# Designing a minibinder against HicB

This site on HicB, a protein from Pseudomonadota, poses a mixed chemical problem. A binder has to satisfy the backbone of an exposed strand, cover nonpolar side chains, and accommodate many acidic groups that are otherwise comfortable in water.

The target sequence: MKYRGYEAVISFDEEDQILHGRALNVRDVISFHGESTGEVRQAFEEAIDDYLVDCAEQGKNPDKPFSGKFVVRVKPDVHRQAVILAAREHVSLNVWLASAVEEKIKKTG

The starting 79-residue minibinder: SPREKVRVIVELDGKRYELEQEVNSDDIIRIRVGDLLIPVDVRPFRDENGELKPEEKKVYVPSPTSARRPKLLMIPIPQ

In silico complex, binder last:
């Protein structure tokens, strides 16, 4: 579920018999719920709009949820092997890693 | 298996509430404040190791009458 560059995941809460939504990759908490997909979307959009209003009022730059940049930490031997494999394929480590991440997502997905 | 428990201090509209909650399998707690049930994602309160840390955060939740921005402090309950 997407709105204004933000994404949310929706899950079913069996205990309360309601749909719960949360925004991804925001340091502050953006949380919403509804009994239908229409209610959940409306709640999501309202929560994002309020977040952006509050950021403007506070002079705060709102978080961007997905820049395409992130940090990974791997064991030194894994790092070494990745560098060697990227070199064998004649690509940068970044390109090699990006392809590996895309393959993992497609395989899981 | 035992669910993780937290003490939650909620500040909303100048009023303070204190609750004990269990974190469900989706990393959500349910906070009841007045007549409102507020589901809250706890992942922003976790450190890099996945452990809850005591930190106050603002929560953006829709409201039928006005935007509400409760402040939450989560304190893990040892287990």
């Amino acid at each position: 579920m997407k709105y204004r560059g933000y994404e949310a995941v929706i899950s079913f809460d069996e205990e309360d018999q309601i749909l719960h939504g949360r925004a991804l990759n925001v340091r502050d908490v953006i949380s919403f719920h509804g009994e239908s997909t229409g209610e959940v979307r409306q709640a999501f959009e309202e929560a994002i709009d309020d977040y952006l209003v509050d950021c403007a009022e506070q002079g705060k730059n709102p978080d961007k949820p997905f820049s395409g940049k992130f940090v990974v930490r791997v064991k030194p031997d894994v790092h070494r092997q990745a560098v060697i494999l990227a070199a064998r394929e004649h690509v940068s480590l970044n390109v090699w890693l990006a392809s590996a991440v895309e393959e993992k997502i497609k395989k899981t997905g | 298996s035992p669910r993780e428990k937290v003490r939650v201090i909620v500040e909303l509209d100048g009023k303070r509430y204190e609750l004990e909650q269990e974190v469900n399998s989706d990393d959500i707690i349910r906070i009841r404040v007045g007549d409102l049930l507020i589901p809250v994602d706890v992942r922003p309160f976790r450190d890099e190791n996945g452990e809850l840390k005591p930190e106050e955060k603002k929560v953006y939740v829709p409201s039928p009458t006005s935007a509400r921005r409760p402040k939450l402090l989560m304190i893990p309950i040892p287990q």

All structures and binding effects here are computed predictions, not experimental findings. At the start, binder residues K58 and Y60 pair backbone to backbone with the target strand at V29 and S31. Every substitution is in the binder, and each mutant is compared with the baseline, the best design so far.

1. With Q to A at position 21, D to G at 27 and A to N at 67, the mutant is predicted to match the baseline, which stays. Positions 21 and 27 make no lasting target contact before or after. In a loop, A67 rests against target D50, while N67 only grazes it.

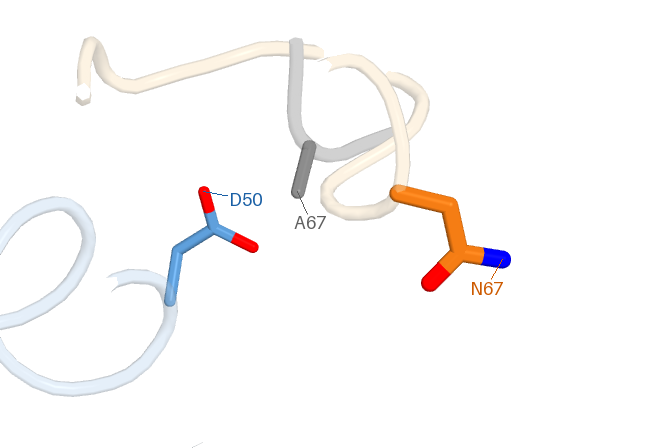
A to N at 67 beside target D50, with the old side chain gray, the new one orange and target residues blue. Only one of the repeated predictions is pictured each time, with dashes for its possible hydrogen bonds; the text counts only contacts that most of the models share.

2. Relative to the baseline, L to F at position 37, Y to R at 60 and V to E at 61 make a far poorer predicted binder. Y60 lies against target I30 and Y51 and hydrogen-bonds to D54, so losing its ring may be costly. The mutant cannot be placed reliably, leaving its contacts unknown.

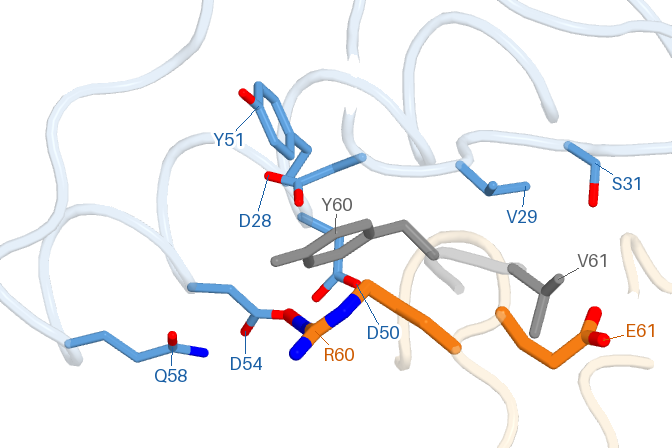
Y to R at 60 and V to E at 61, with target S31, Y51 and D54.

3. With R to Y at position 30, L to M at 37, F to V at 45 and V to N at 59, modelled binding trails the baseline badly, with no dependable pose. Plausible costs are R30's salt bridges to target D13 and D16, and the nonpolar cover that F45 and V59 give target V29.

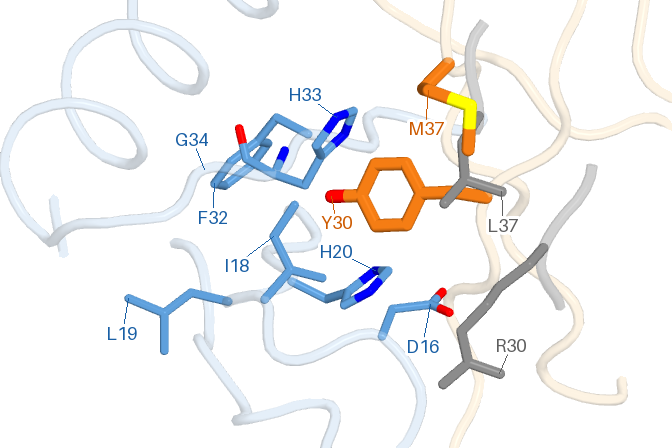
R to Y at 30 and L to M at 37, overlaid on the baseline pose near target D16 and H33.

4. The prediction is that L to R at position 37, K to Q at 57 and R to T at 69 weaken binding. The new arrangement is uncertain, but threonine cannot reproduce the salt bridges from loop residue R69 to D50, D54 and E57 on the target helix.

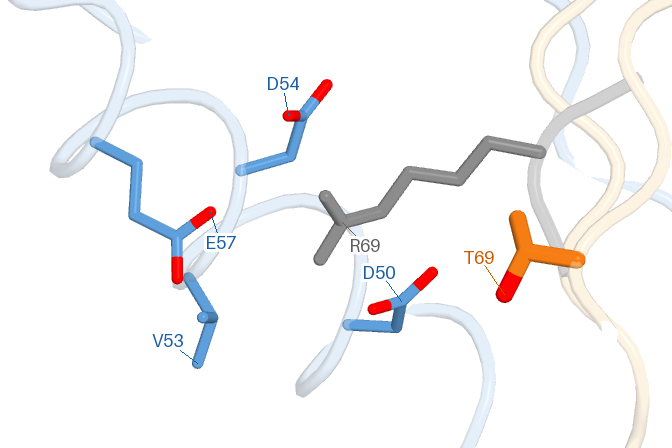
R to T at 69, overlaid on the baseline pose near target D50, D54 and E57.

5. If P to R at position 39 goes ahead, the mutant is expected to outperform the baseline. On its strand, the proline touches target H20 and H33. Arginine forms a salt bridge with target D16, lies against I18 and hydrogen-bonds to H33, probably a better match for this acidic, polar patch. Although binder R69 loses target D54, the mutant becomes the baseline.

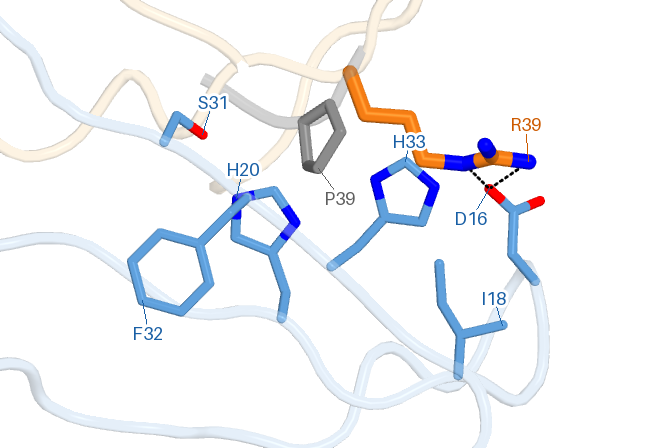
P to R at 39, with target D16, I18 and H33.

6. Against this baseline, R to Y at position 39, F to L at 45 and E to R at 55 give a much poorer computed binder, with no clear pose. The charge that reaches target D16 is gone, but so is the ring against target V29, and either could matter.

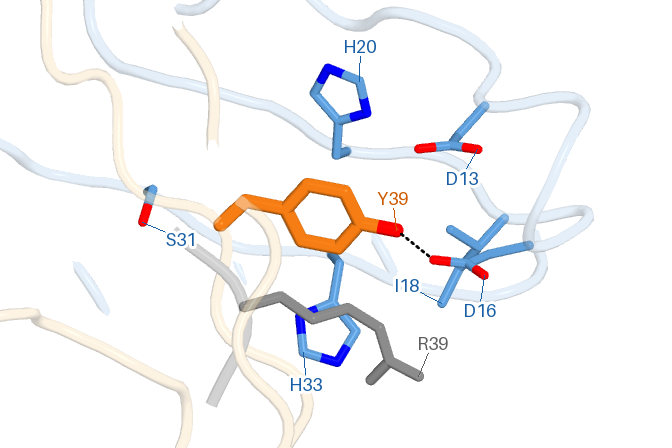
R to Y at 39, with target D16, H20 and H33.

7. With N to D at position 24, R to P at 39 and Y to K at 60, predicted binding falls far behind. The new contacts are unresolved. Proline undoes the previous gain, and flexible lysine seems an unlikely stand-in for tyrosine against target I30 and Y51.

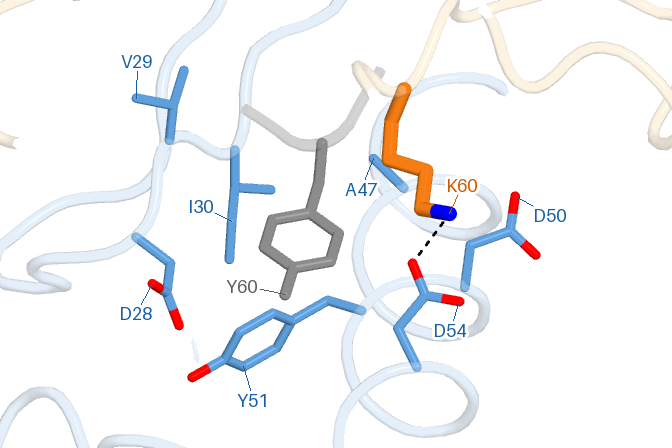
Y to K at 60, with target I30, Y51 and D54.

8. The expectation is that D to N at position 41, R to Q at 43 and K to F at 58 weaken binding greatly. No reliable complex emerges. Neutralizing strand residue D41 removes its salt bridge to target R22, and phenylalanine cannot copy lysine's side-chain hydrogen bond to target Q58.

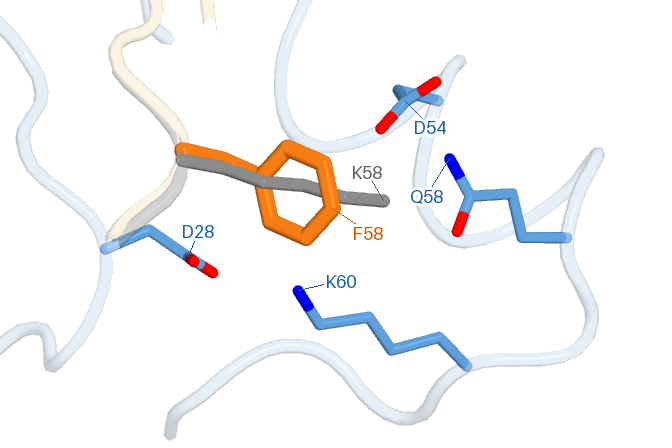
K to F at 58, with target D28, D54 and Q58.

9. If R to N at position 30, K to L at 58 and V to Q at 59 go in, the baseline remains the far better predicted binder. Baseline R30 pairs with target D13, E15 and D16. Losing that charge while altering the pairing strand may explain why the mutant finds no convincing placement.

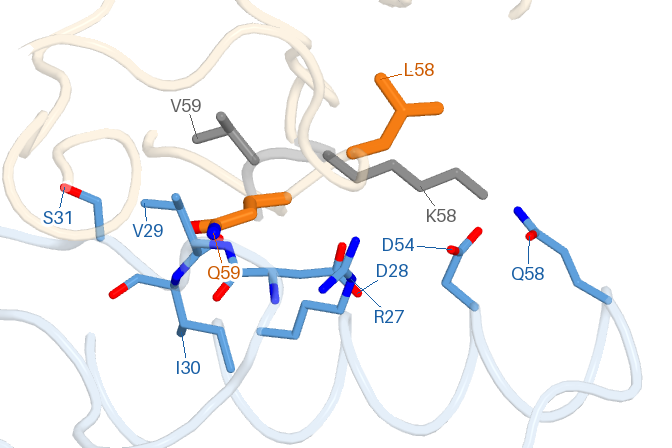
K to L at 58 and V to Q at 59, overlaid on the baseline pose near target V29 and D54.

10. Relative to the baseline, R to A at position 30, V to A at 40 and F to M at 45 make a far weaker modelled binder of uncertain pose. V40 only skims the target, so the likelier costs are R30's salt bridges and F45's fit against target V29.

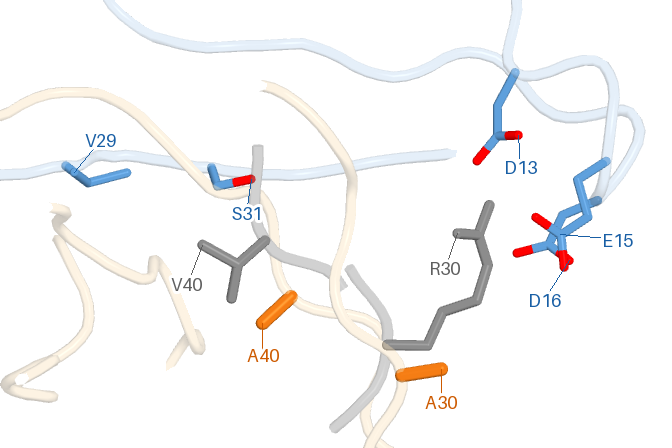
R to A at 30 and V to A at 40, overlaid on the baseline pose near target D16 and V29.

11. With D to L at position 41, K to Q at 58 and K to D at 71, computed binding lags far behind. The geometry is unclear, but two salt bridges cannot survive: binder D41 to target R22, and binder K71 to target D54.

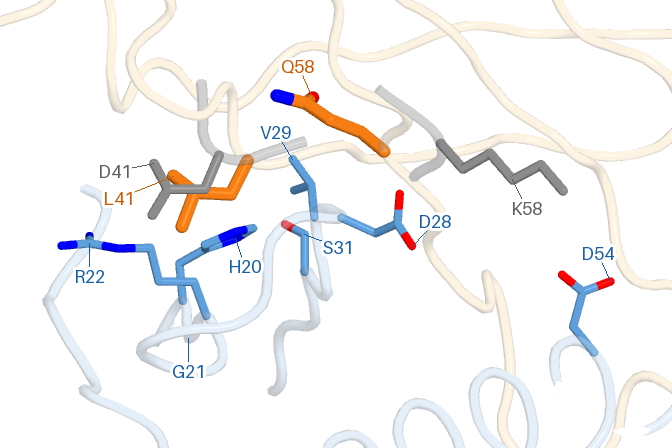
D to L at 41 and K to Q at 58, overlaid on the baseline pose near target R22 and D54.

12. The forecast for D to T at position 41, V to M at 59 and Y to H at 60 is much weaker binding, without a trustworthy pose. Threonine offers target R22 no charge, and histidine may be too small to fill tyrosine's place.

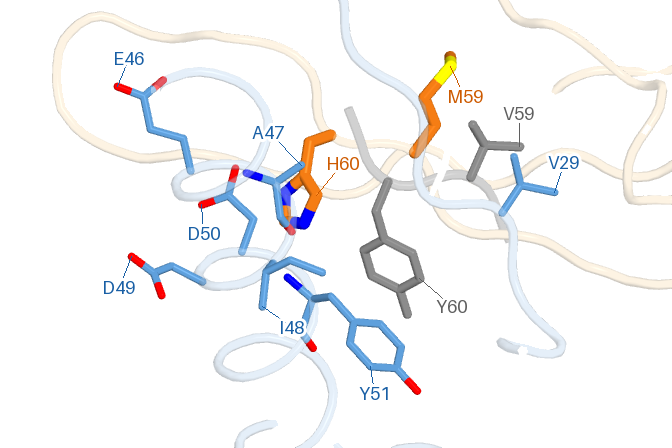
Y to H at 60 and V to M at 59, overlaid on the baseline pose near target V29, D50 and Y51.

13. If D to Y at position 41, K to N at 58 and V to T at 59 go ahead, the baseline is predicted to stay far superior. New contacts cannot be assigned. Target R22 again loses its acidic partner, and threonine may suit target V29 less well than valine does.

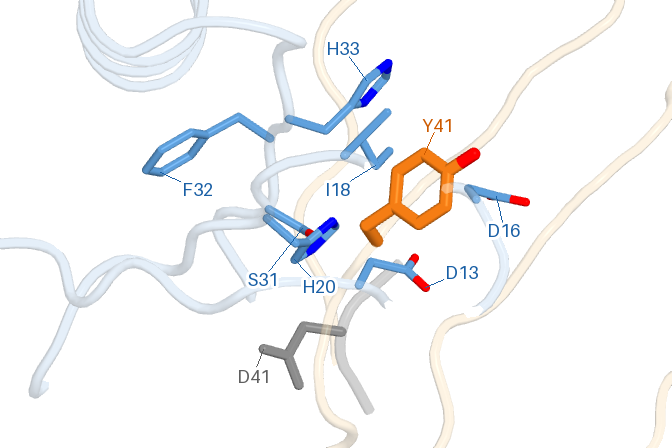
D to Y at 41, overlaid on the baseline pose near target H20, S31 and H33.

14. Compared with the baseline, D to P at position 26, I to E at 28 and R to H at 39 give a roughly equivalent predicted binder and are not kept. P26 and E28 hardly reach the target. H39 hydrogen-bonds to target D13 while binder R32 picks up a salt bridge to target D16, perhaps compensating for the missing arginine.

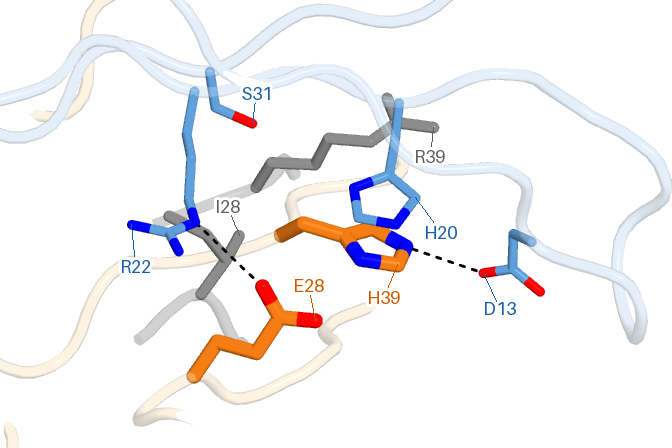
R to H at 39 and I to E at 28 near target D13, H20 and R22, with the old binder overlaid on the new pose.

15. With N to D at position 24, I to V at 28, R to T at 43 and V to T at 61, predicted binding surpasses the baseline, and all four carry forward. Where V61 simply touches target S31, T61 hydrogen-bonds to its backbone. Replacing R43 also removes a positive charge beside target R22. Either may help, while D24, V28 and T43 make no persistent contact.

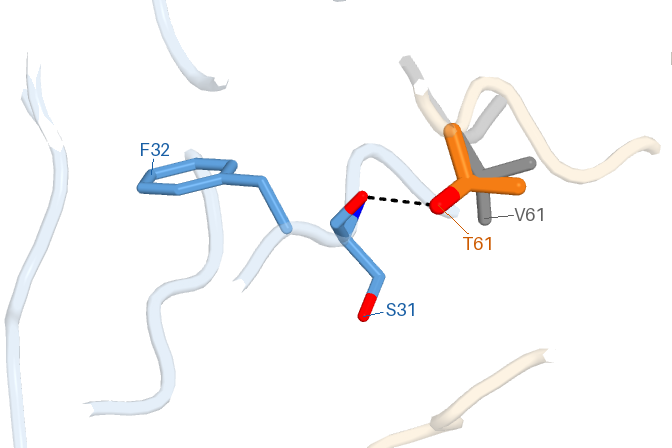
V to T at 61, with target S31 and F32.

16. The prediction is that T to E at position 43, Y to W at 60 and R to L at 69 weaken binding sharply, leaving the pose in doubt. Tryptophan is bulkier than tyrosine and lacks its hydroxyl for target D54, and leucine cannot form salt bridges with the acidic helix.

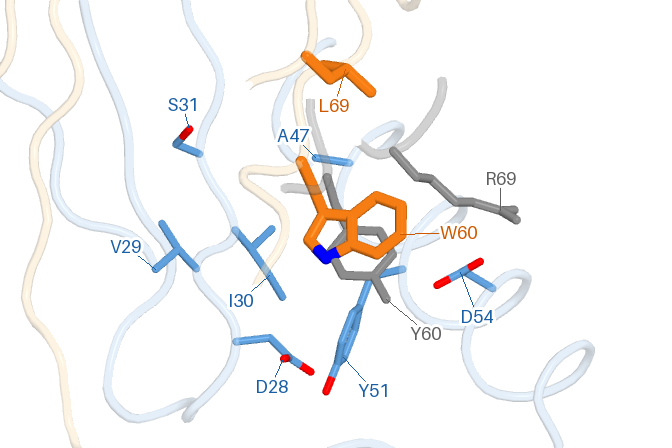
Y to W at 60 and R to L at 69, with target I30, Y51 and D54.

17. If R to L at position 7, S to G at 66 and A to P at 67 go in, the mutant is expected to beat the baseline, and it takes over. Positions 7 and 66 stay off the interface. Proline settles against target D50, which alanine by now only brushes, and may stiffen the loop. Binder P62 also gains contact with target A47, and binder E48 with target V74.

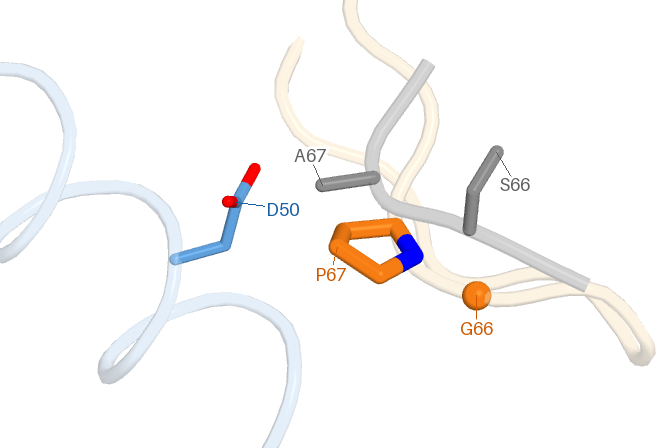
A to P at 67 and S to G at 66, with target D50.

18. Relative to that baseline, D to A at position 26, P to Q at 44 and L to I at 72 make a better predicted binder and are kept. Loop residue P44 grazes target R22, and Q44 additionally brushes target V26, D28 and V29. The other two have no stable contact. Binder R39 replaces R32 in bridging to target D16, and binder V28 meets target H20, but these shifts do not clearly explain the gain.

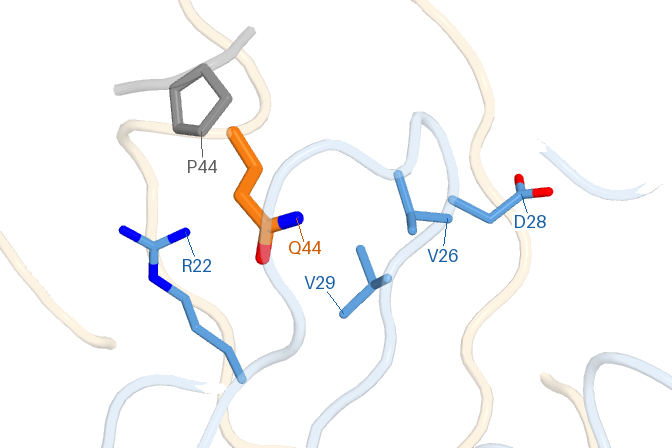
P to Q at 44, with target R22, V26, D28 and V29.

Mutant 18 is the best design overall. It combines the substitutions of mutants 5, 15, 17 and 18, has a confidently modelled interface, and is predicted to bind far better than the start.

Its sequence: SPREKVLVIVELDGKRYELEQEVDSADVIRIRVGDLLIRVDVTQFRDENGELKPEEKKVYTPSPTGPRRPKILMIPIPQ

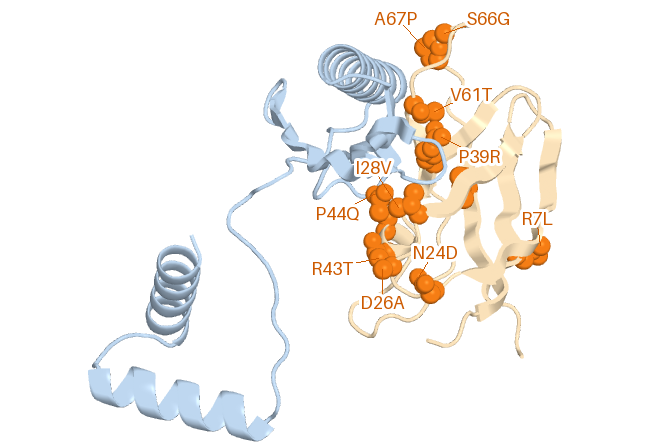
The final complex, with the target pale blue, the binder pale orange and side chains that differ from the start as orange spheres.

The predictions favor a binder whose strand at positions 57 to 60 runs along the target's exposed strand. Y60 supplies a ring for target I30 and Y51 and a hydroxyl for target D54, while nonpolar F45 and V59 cover target V29. Beyond the strand, the favored design has a small hydrogen-bonding threonine at 61 and prolines at 62 and 67 against the target helix.

Around that core, they favor complementary charges: binder R30 and R39 at the target's D13, E15 and D16 patch, binder R69 at target D50, D54 and E57, and binder D41 at target R22. Only the arginine at 39 is tested alone, and histidine is tolerated there in one combination, so the other preferences are inferences. On that evidence, avoid replacing Y60, thinning the cover over target V29, or removing the charges at binder positions 30, 41, 58 and 69.